Designing an antibody Fv against a Kazal-like domain

The target is a Kazal-like domain-containing protein from Protacanthopterygii, and the sequence used may be just one domain of it.

Target sequence: MFVCILNVVSLYQRQCFPMCYNYQLPGCPFNFEPVCGSNGVTYANECVLCDTIRETRRKILIVKCGPC

The starting design is an antibody Fv of 228 residues, made of a heavy-chain and a light-chain variable domain. The model finds no convincing way to seat it on the target, so there is no interface to describe at first.

Starting design: VH: QVQLQQSGAELVRPGASVTLSCKASGYNISYLDIHWVKQTPVHGLEWIGTIRLGKGTTAYNQKFKGKAILTAGKSSSTAYMELRSLTSEDSAVYYCTGEYGGAIYWGQGTLVTVSA VL: DVVMTQTPLSLPVSLGDQASISCRSSQSLVNSNGNNLLHWYLQKPGQSPNLLIYKASNRASGVPDRFSGSGSGTDFTLKISRVEAEDLGVYFCSQGLQRPYTFGGGTKLEIK

This is the structural model for those sequences.
């Protein structure tokens, strides 16, 4: 399930909110399901992206399902 | 480039404890999860647990609770695993592995031999 | 626990042969995004495991296109179109869907 927006500044690039409420267990899964963040960084999975959001307090959306 | 460097081989006696280390370099410590994996000929690869470097939060395979204790170095990029009350069943190669930058990295493995 | 069953346990080949390795899970590996959380690793002699295929069919960076993965749900296959000497070793499947994360028992690819 994806909650997504069209970003007019990025020429209608589709950007999706990571489902961070799903990642309340300690540690992220031992699983390679990469996503590309709106900051141009590839994350190993959505859990890692969500942990990065919490730690940096920066808004990062998913722009691609897979590596950047 | 991320590298995971593990501590050297251990020869230990039954009933003792041993602590293995896994030093990560080339990444931001705050979001690197380190997974520990046991390899034996009989059981193959078994996931032991996960620790998040920087925070020290852990998750364990229930099979290894009480056997393995995962900790993280406070000021370093090092994960530690203590194996308690060693028996011959603990003789194995132990790997650390982590995911960063769209890739998966494995340490070189640490051989633990438990011998009377 | 999700049980991962690989066949065959040993796969002797001549260089240049096609090879096919099967992995079966005791339950579906499809997550809520529709992804099959089945991964393949190769452990070459004397080395640690190395990721080969992720999400059933995606080659990891640097993996030659002679490797292909397929399947969904509970049945997965790794194929090597033309085996080279550097492909020898033990192949493992793994599931990343739920804890404890589990591995298949391995398939040894070796020269006959």
């Amino acid at each position: 399930m994806f909650v997504c927006i069209l970003n007019v500044v990025s020429l209608y690039q589709r950007q999706c909110f990571p489902m961070c409420y799903n990642y309340q267990l300690p540690g992220c899964p031992f699983n390679f399901e990469p996503v590309c963040g709106s900051n141009g960084v590839t994350y190993a999975n959505e859990c890692v992206l969500c942990d990065t959001i919490r730690e940096t307090r920066r808004k990062i959306l998913i722009v691609k399902c897979g590596p950047c | 480039q991320v590298q995971l460097q593990q501590s050297g081989a251990e020869l230990v006696r039954p009933g003792a404890s041993v602590t293995l280390s896994c030093k990560a370099s080339g990444y931001n410590i705050s979001y690197l999860d380190i997974h520990w994996v046991k390899q034996t000929p009989v059981h193959g690869l078994e996931w032991i647990g996960t620790i998040r470097l920087g925070k020290g939060t852990t998750a364990y395979n229930q099979k290894f609770k009480g056997k393995a204790i995962l900790t993280a170095g406070k000021s370093s990029s090092t994960a530690y695993m203590e194996l308690r009350s060693l028996t011959s069943e603990d003789s194995a190669v132990y790997y650390c592995t982590g995911e960063y930058g769209g890739a998966i990295y494995w340490g070189q493995g640490t051989l633990v031999t438990v011998s009377a | 626990d999700v049980v991962m069953t690989q066949t065959p346990l040993s796969l002797p080949v001549s260089l240049g042969d096609q090879a096919s390795i099967s992995c079966r899970s005791s339950q579906s590996l499809v997550n809520s995004n529709g992804n099959n959380l089945l991964h393949w690793y190769l452990q070459k002699p004397g080395q640690s495991p190395n990721l080969l295929i992720y999400k059933a069919s995606n080659r990891a960076s640097g993996v030659p296109d002679r490797f292909s993965g397929s399947g969904s749900g509970t049945d997965f296959t790794l194929k090597i179109s033309r085996v080279e000497a550097e492909d020898l070793g033990v192949y493992f499947c793994s599931q990343g869907l739920q804890r404890p994360y589990t591995f298949g028992g391995g398939t040894k690819l070796e020269i006959k």

All structures and binding outcomes here come from computation, and none has been measured. Residues are numbered sequentially along each chain, without a standard antibody numbering scheme. Each step makes one or more substitutions in the baseline, the best design so far, and is judged against it.

Step 1. Light-chain N35T, in CDR-L1, is predicted to weaken binding. It exchanges a side-chain amide for a shorter, branched side chain with a hydroxyl. Neither version has a dependable pose, so contacts cannot explain the difference. The starting design remains the baseline.

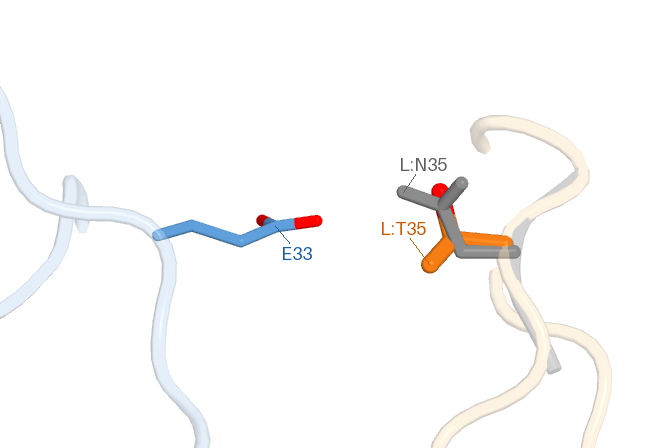
Light-chain N35T near target Glu33, with the old binder laid onto the new pose and, as in every close-up, the old side chain gray, the new one orange and target residues blue. Dashes in these pictures mark polar contacts in a single prediction; only those that persist from model to model count as bonds in the text.

Step 2. With heavy-chain D33S, in CDR-H1, the design is more likely to bind, by the model. A defined pose appears, in which the new serine rests against target Cys28 and hydrogen bonds to its backbone. A small, neutral hydroxyl probably suits this close approach better than a carboxylate, which is costly to strip of water and is repelled by backbone carbonyl oxygens. D33S is carried forward.

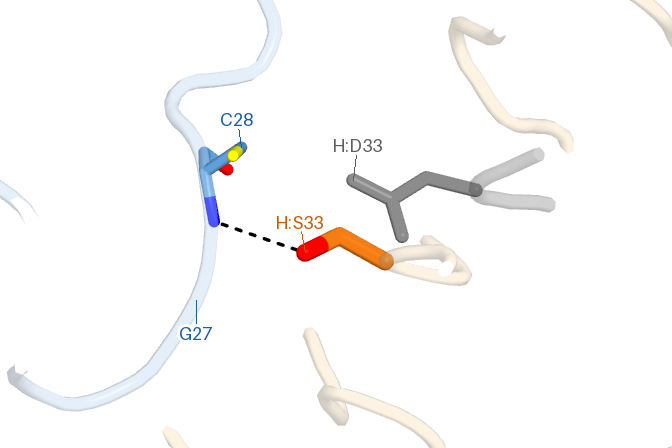
Heavy-chain D33S beside target Gly27 and Cys28.

Step 3. Heavy-chain I29S, also in CDR-H1, is predicted to diminish binding. The isoleucine only grazes target Glu55, yet with serine the model can no longer place the binder reliably. So light a contact hardly explains this. A hydrophobic residue here commonly anchors CDR-H1 to the body of its domain, and serine may leave the loop poorly supported. Isoleucine stays.

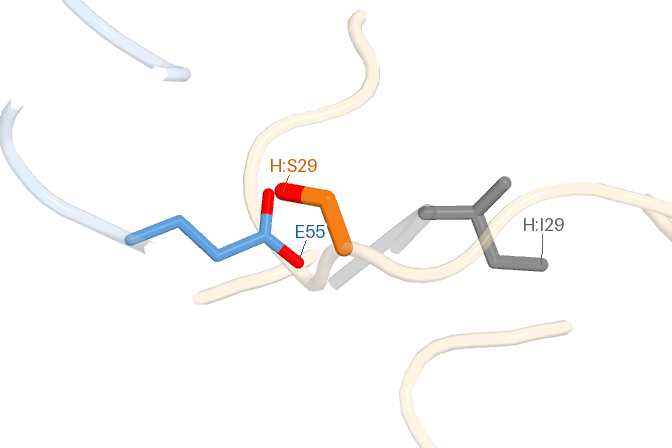
Heavy-chain I29S near target Glu55, with the variant superimposed on the baseline pose.

Step 4. The modelled interface deteriorates with heavy-chain Y31V, in the same loop. The tyrosine lies against Asp51 and Glu55 on the target's helix, while the valine variant has no settled pose. Tyrosine offers a broad ring with a polar tip, a good match for an exposed, charged surface, and valine is probably too short to cover it. The baseline is unchanged.

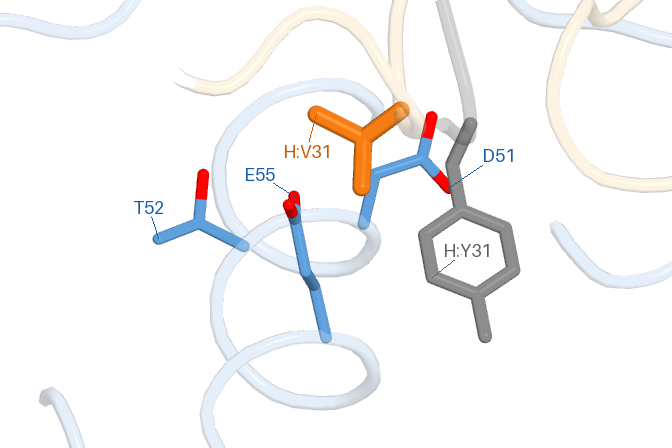
Heavy-chain Y31V with target Asp51, Thr52 and Glu55, the variant overlaid on the baseline pose.

Step 5. Heavy-chain Y31K together with light-chain N33A, in CDR-L1, makes the design much less likely to bind, by the model. The pair removes the tyrosine's packing on target Asp51 and Glu55 and the asparagine's faint contact with target Met1, Phe2 and Glu33, and no reliable pose remains. Lysine might seem a natural partner for an acidic patch, but, like valine, it lacks the ring. That is a possible cause, although the alanine may share the blame. Neither substitution is kept.

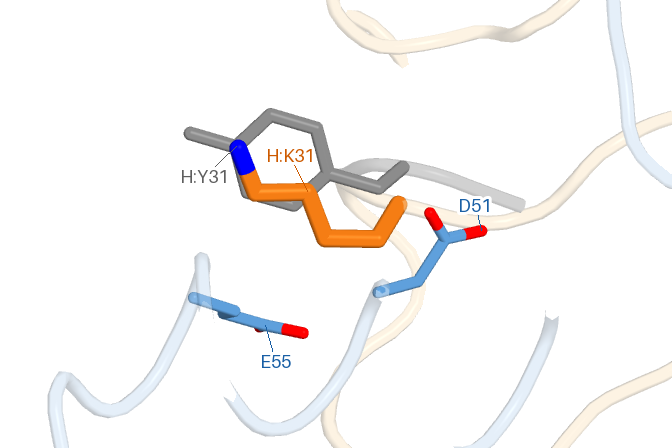
Heavy-chain Y31K near target Asp51 and Glu55, with the variant placed on the baseline pose.

Step 6. Heavy-chain H35Y, in CDR-H1, is predicted to weaken binding sharply. The histidine sits against target Phe30, and with tyrosine the pose becomes uncertain. This position lies at the base of the loop, near where the two variable domains meet, and there may be no room for a longer aromatic side chain. Histidine is retained.

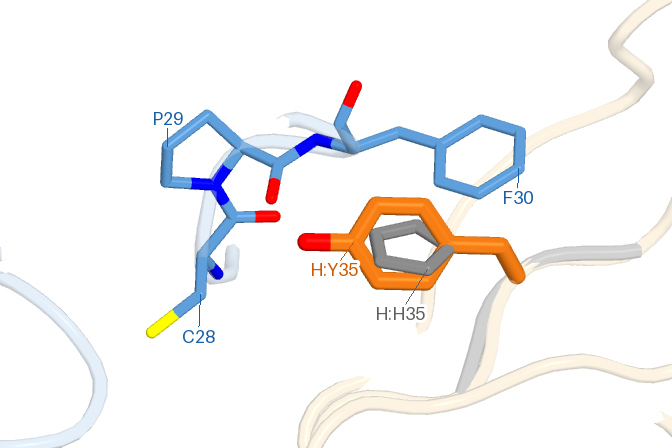
Heavy-chain H35Y beside target Cys28, Pro29 and Phe30, with the variant superimposed on the baseline pose.

Step 7. A large drop in predicted binding follows heavy-chain G101W, in CDR-H3. The glycine forms a backbone-to-backbone hydrogen bond with target Ala44, whereas the tryptophan variant cannot be placed with confidence. Such a bond needs the main chains to come close. Glycine, flexible and without a side chain, allows this, and a bulky indole probably obstructs it. The substitution is dropped.

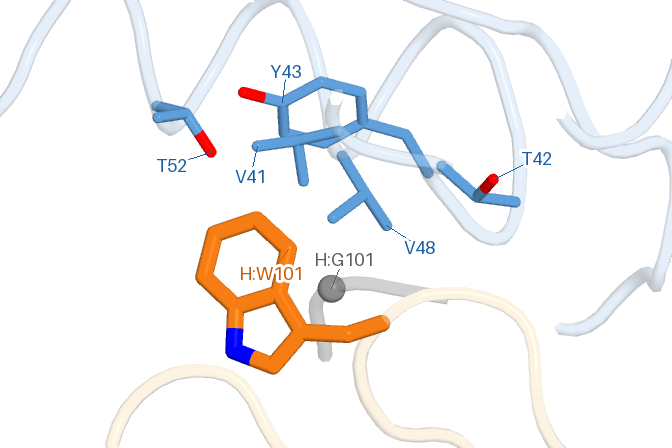
Heavy-chain G101W among target Val41, Thr42, Tyr43, Val48 and Thr52.

Step 8. With heavy-chain T58F/Y100I, in CDR-H2 and CDR-H3 respectively, the modelled interface deteriorates severely. The threonine only brushes target Pro26 and the tyrosine has no consistent target contact, yet the variant loses its defined pose. The contacts do not account for this. Either substitution might disturb the shape of its loop, and their effects cannot be separated. Both are discarded.

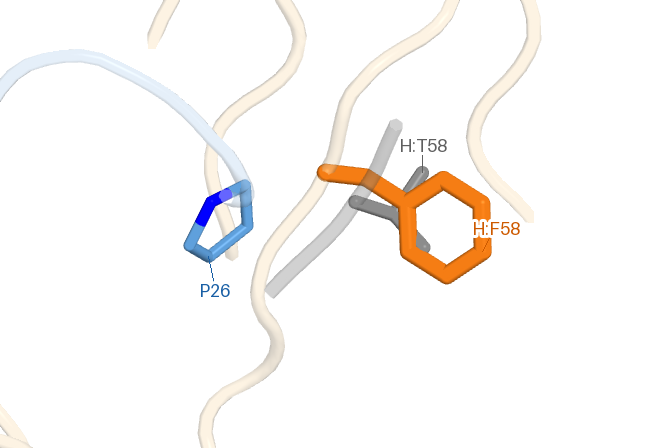
Heavy-chain T58F near target Pro26, with the variant overlaid on the baseline pose.

Step 9. Light-chain G96I, in CDR-L3, leaves the design far less likely to bind, by the model. The glycine lies just within reach of target Phe30 and Asn31, and isoleucine yields no trustworthy pose. A branched side chain may fill space that the target loop needs, or strain CDR-L3 itself. A residue that makes little contact can still matter for the room it leaves. Glycine stays.

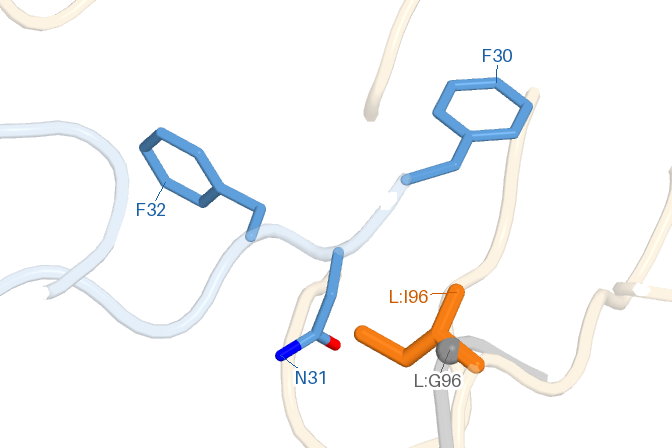
Light-chain G96I beside target Phe30, Asn31 and Phe32, with the variant laid onto the baseline pose.

Step 10. Heavy-chain E99M, in CDR-H3, is predicted to boost binding greatly. The glutamate packs against target Phe30 and Ala44 and hydrogen bonds to the backbone of target Asn31. Methionine gives up that bond, keeps the packing and extends it to target Asn31 and Phe32. The likely lesson is that a flexible, nonpolar chain suits a site lined with phenylalanines better than a partly buried charge does.

The surrounding contacts shift too. Heavy-chain Ser33 now packs against target Gly27, heavy-chain His35 hydrogen bonds to the backbone of target Cys28, and light-chain Arg99 does so to that of target Pro26. Heavy-chain Arg52 loses its bond to the backbone of target Gln24. E99M joins D33S in the baseline.

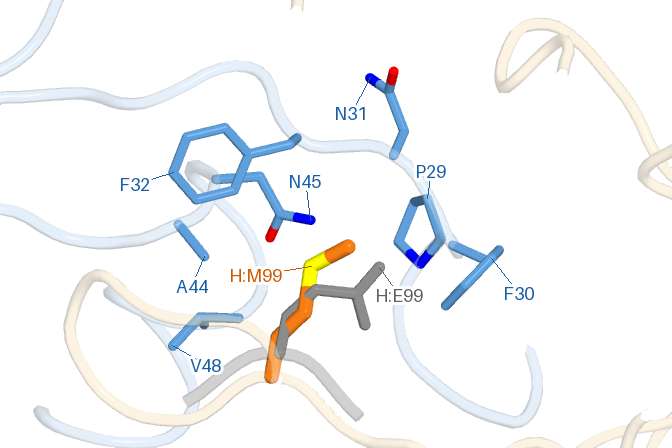
Heavy-chain E99M surrounded by target Pro29, Phe30, Asn31, Phe32, Ala44, Asn45 and Val48.

Step 11. Heavy-chain K55L, in CDR-H2, combined with light-chain R99E, in CDR-L3, is predicted to strengthen binding. Neither lysine nor leucine touches the target consistently. The arginine hydrogen bonds to the backbone of target Pro26 and Gly27, and the glutamate makes no lasting contact in its place. The gains appear elsewhere: heavy-chain Ser30 packs against target Glu55, heavy-chain Arg52 packs against target Pro26, and heavy-chain Thr57 hydrogen bonds to that proline's backbone. The target loop may be settling more closely against the heavy chain, but neither substitution can be credited alone. Both are carried forward.

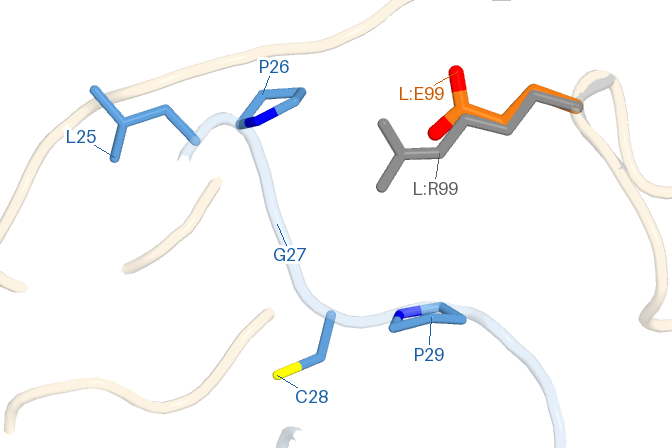
Light-chain R99E beside target Leu25, Pro26, Gly27, Cys28 and Pro29.

Step 12. Heavy-chain R52E, in CDR-H2, makes binding less likely, by the model. The arginine forms a salt bridge with target Asp51, hydrogen bonds to the backbone of target Tyr23 and packs against target Pro26 and Gly27, though it also lies near the positive target Arg54. Glutamate keeps only the Gly27 packing and brings a negative charge close to Asp51. Heavy-chain Ser30 also loses its packing on target Glu55. Turning an attraction into a repulsion probably costs more than is gained by removing the positive charge near Arg54. Arginine is retained.

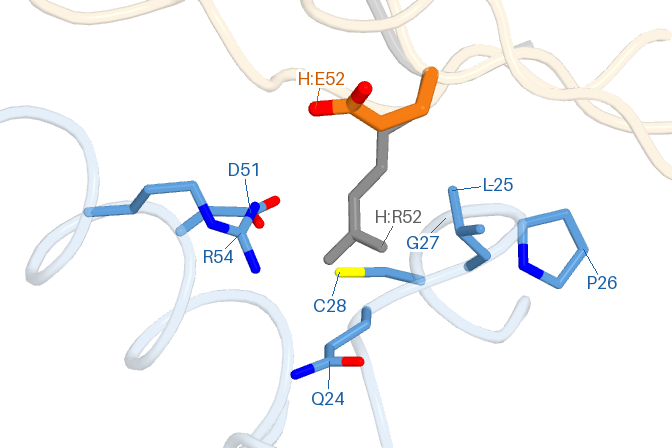
Heavy-chain R52E with target Gln24, Leu25, Pro26, Gly27, Cys28, Asp51 and Arg54.

Step 13. Light-chain Y54E, a framework substitution, is predicted to diminish binding greatly. The tyrosine packs against target Phe32 and Pro34, and with glutamate the model no longer settles on a pose. Aromatic rings pair well with both phenylalanine and proline, so a carboxylate probably strips this nonpolar patch of a useful partner. Framework residues, too, can be part of a binding site. The baseline stands.

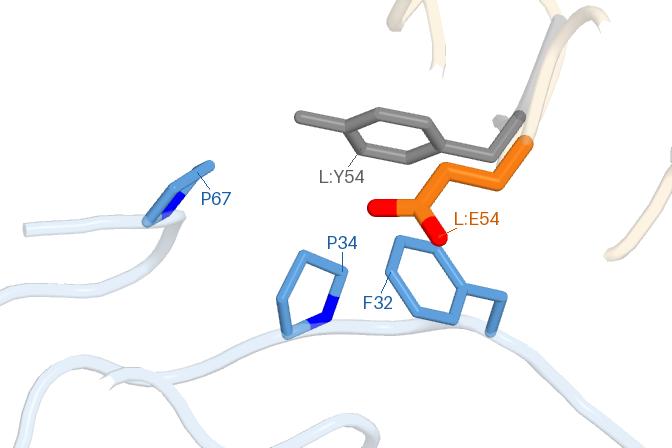
Light-chain Y54E near target Phe32, Pro34 and Pro67, with the variant superimposed on the baseline pose.

Step 14. With heavy-chain H35W, in CDR-H1, the modelled interface deteriorates markedly. Like histidine, tryptophan hydrogen bonds to the backbone of target Cys28 and packs against target Phe30, and it adds packing on target Cys28 and Pro29. These contacts alone do not explain the loss. Since tyrosine also fares badly here in step 6, a reasonable inference is that larger rings crowd the site. Histidine stays.

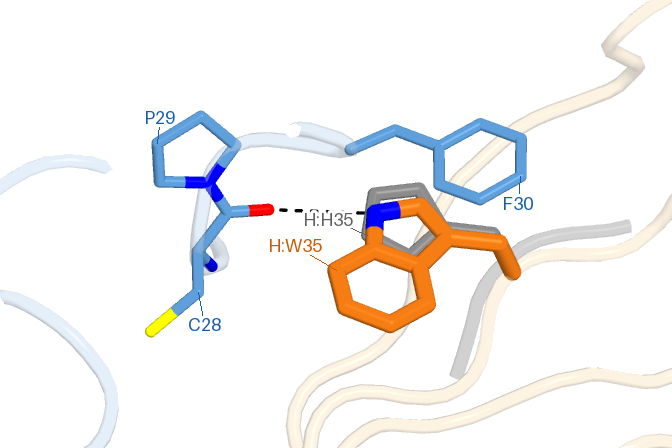
Heavy-chain H35W against target Cys28, Pro29 and Phe30.

Step 15. Light-chain Y101W, in CDR-L3, leaves predicted binding essentially unchanged. Either ring packs against target Pro29 and Phe30, and in the variant light-chain Tyr41 also reaches Phe30. This position seems to accept either aromatic side chain, with no clear benefit from extra size. The baseline keeps its tyrosine.

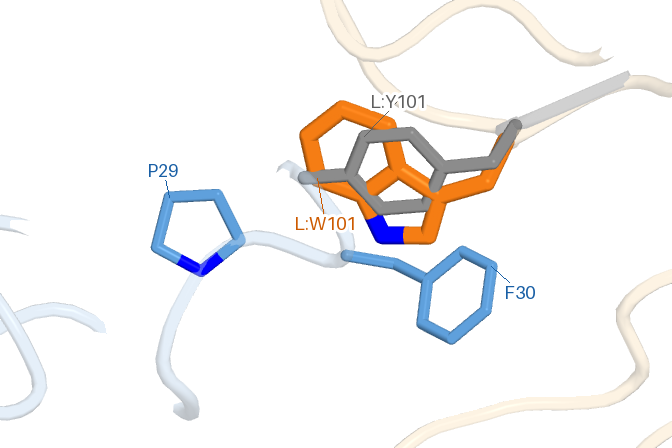
Light-chain Y101W against target Pro29 and Phe30.

Step 16. Heavy-chain T57V/T97A, in CDR-H2 and CDR-H3 respectively, is predicted to weaken binding. Valine preserves the packing of heavy-chain Thr57 on target Pro26 but cannot make its hydrogen bond to the backbone. Alanine, like heavy-chain Thr97, still touches target Phe30. Farther away, heavy-chain Asn28 and Ser30 lose their packing on target Glu55. The missing hydrogen bond is a plausible cause, though this pair alone cannot establish it. Neither substitution is adopted.

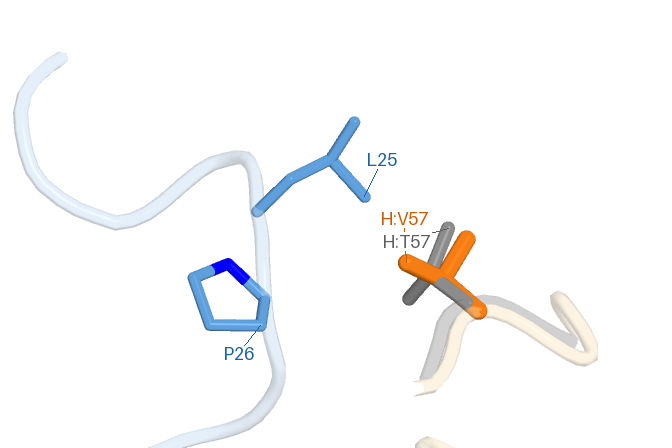
Heavy-chain T57V, from the paired substitution, beside target Leu25 and Pro26.

Step 17. Heavy-chain T57V on its own makes the design less likely to bind, by the model. Valine packs against target Leu25 as well as Pro26, but the hydrogen bond from this position is again absent. Heavy-chain Arg52 picks up a bond to the Pro26 backbone, while heavy-chain Ser30 loses its packing on target Glu55. Threonine and valine are nearly the same shape, so the comparison points to the hydroxyl as the useful feature. It also shows that predicted binding falls without T97A. Threonine stays.

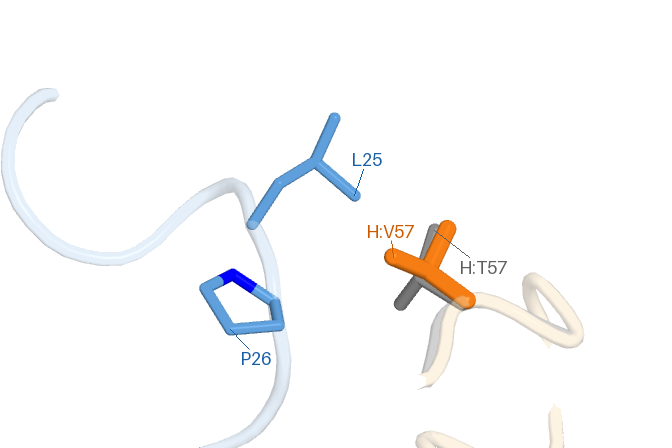
Heavy-chain T57V, as a single substitution, beside target Leu25 and Pro26.

The best design overall is the baseline reached in step 11, carrying heavy-chain D33S/K55L/E99M and light-chain R99E. By the model, it is far more likely to bind than the starting design, and its interface is predicted with confidence.

Final design: VH: QVQLQQSGAELVRPGASVTLSCKASGYNISYLSIHWVKQTPVHGLEWIGTIRLGLGTTAYNQKFKGKAILTAGKSSSTAYMELRSLTSEDSAVYYCTGMYGGAIYWGQGTLVTVSA VL: DVVMTQTPLSLPVSLGDQASISCRSSQSLVNSNGNNLLHWYLQKPGQSPNLLIYKASNRASGVPDRFSGSGSGTDFTLKISRVEAEDLGVYFCSQGLQEPYTFGGGTKLEIK

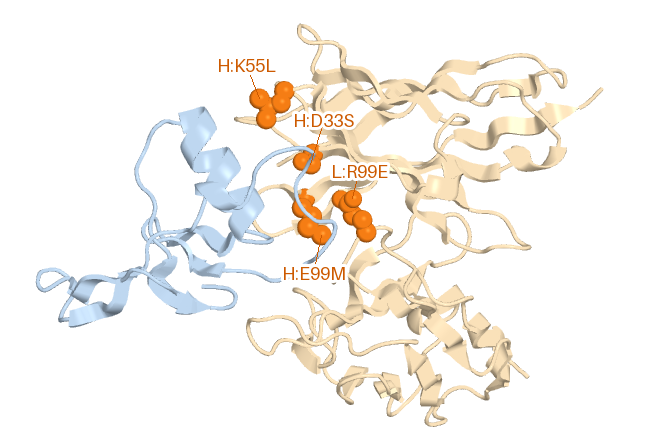
The whole final complex, with the target pale blue, the binder pale orange and the side chains that differ from the start shown as orange spheres.

What does this target want from a binder? The predictions center on its loop from Pro26 to Pro34. Around target Phe30 and Phe32 they favor nonpolar and aromatic surfaces: methionine at heavy-chain 99, tyrosine at light-chain 54, and tyrosine or tryptophan at light-chain 101. Along the backbone of target Pro26 to Cys28 they favor compact hydrogen-bonding side chains, namely heavy-chain Ser33, His35 and Thr57. At the loop's other end, light-chain Asn31, Asn33 and Asn35 hydrogen bond to target Glu33 in the final model.

On the target's helix, the predictions favor the ring of heavy-chain Tyr31 across Asp51, Arg54 and Glu55, and the positive charge of heavy-chain Arg52 opposite Asp51. Heavy-chain Ile29 is worth preserving, perhaps for loop shape. Heavy-chain Gly101 and Gly102 make backbone hydrogen bonds with target Ala44 and Thr42, respectively.

The predictions disfavor acidic side chains at heavy-chain 33, 52 and 99 and light-chain 54, larger rings at heavy-chain 35, and loss of the hydroxyl at heavy-chain 57. They also disfavor bulk at heavy-chain 101 and light-chain 96, where glycine appears to leave the room the target needs.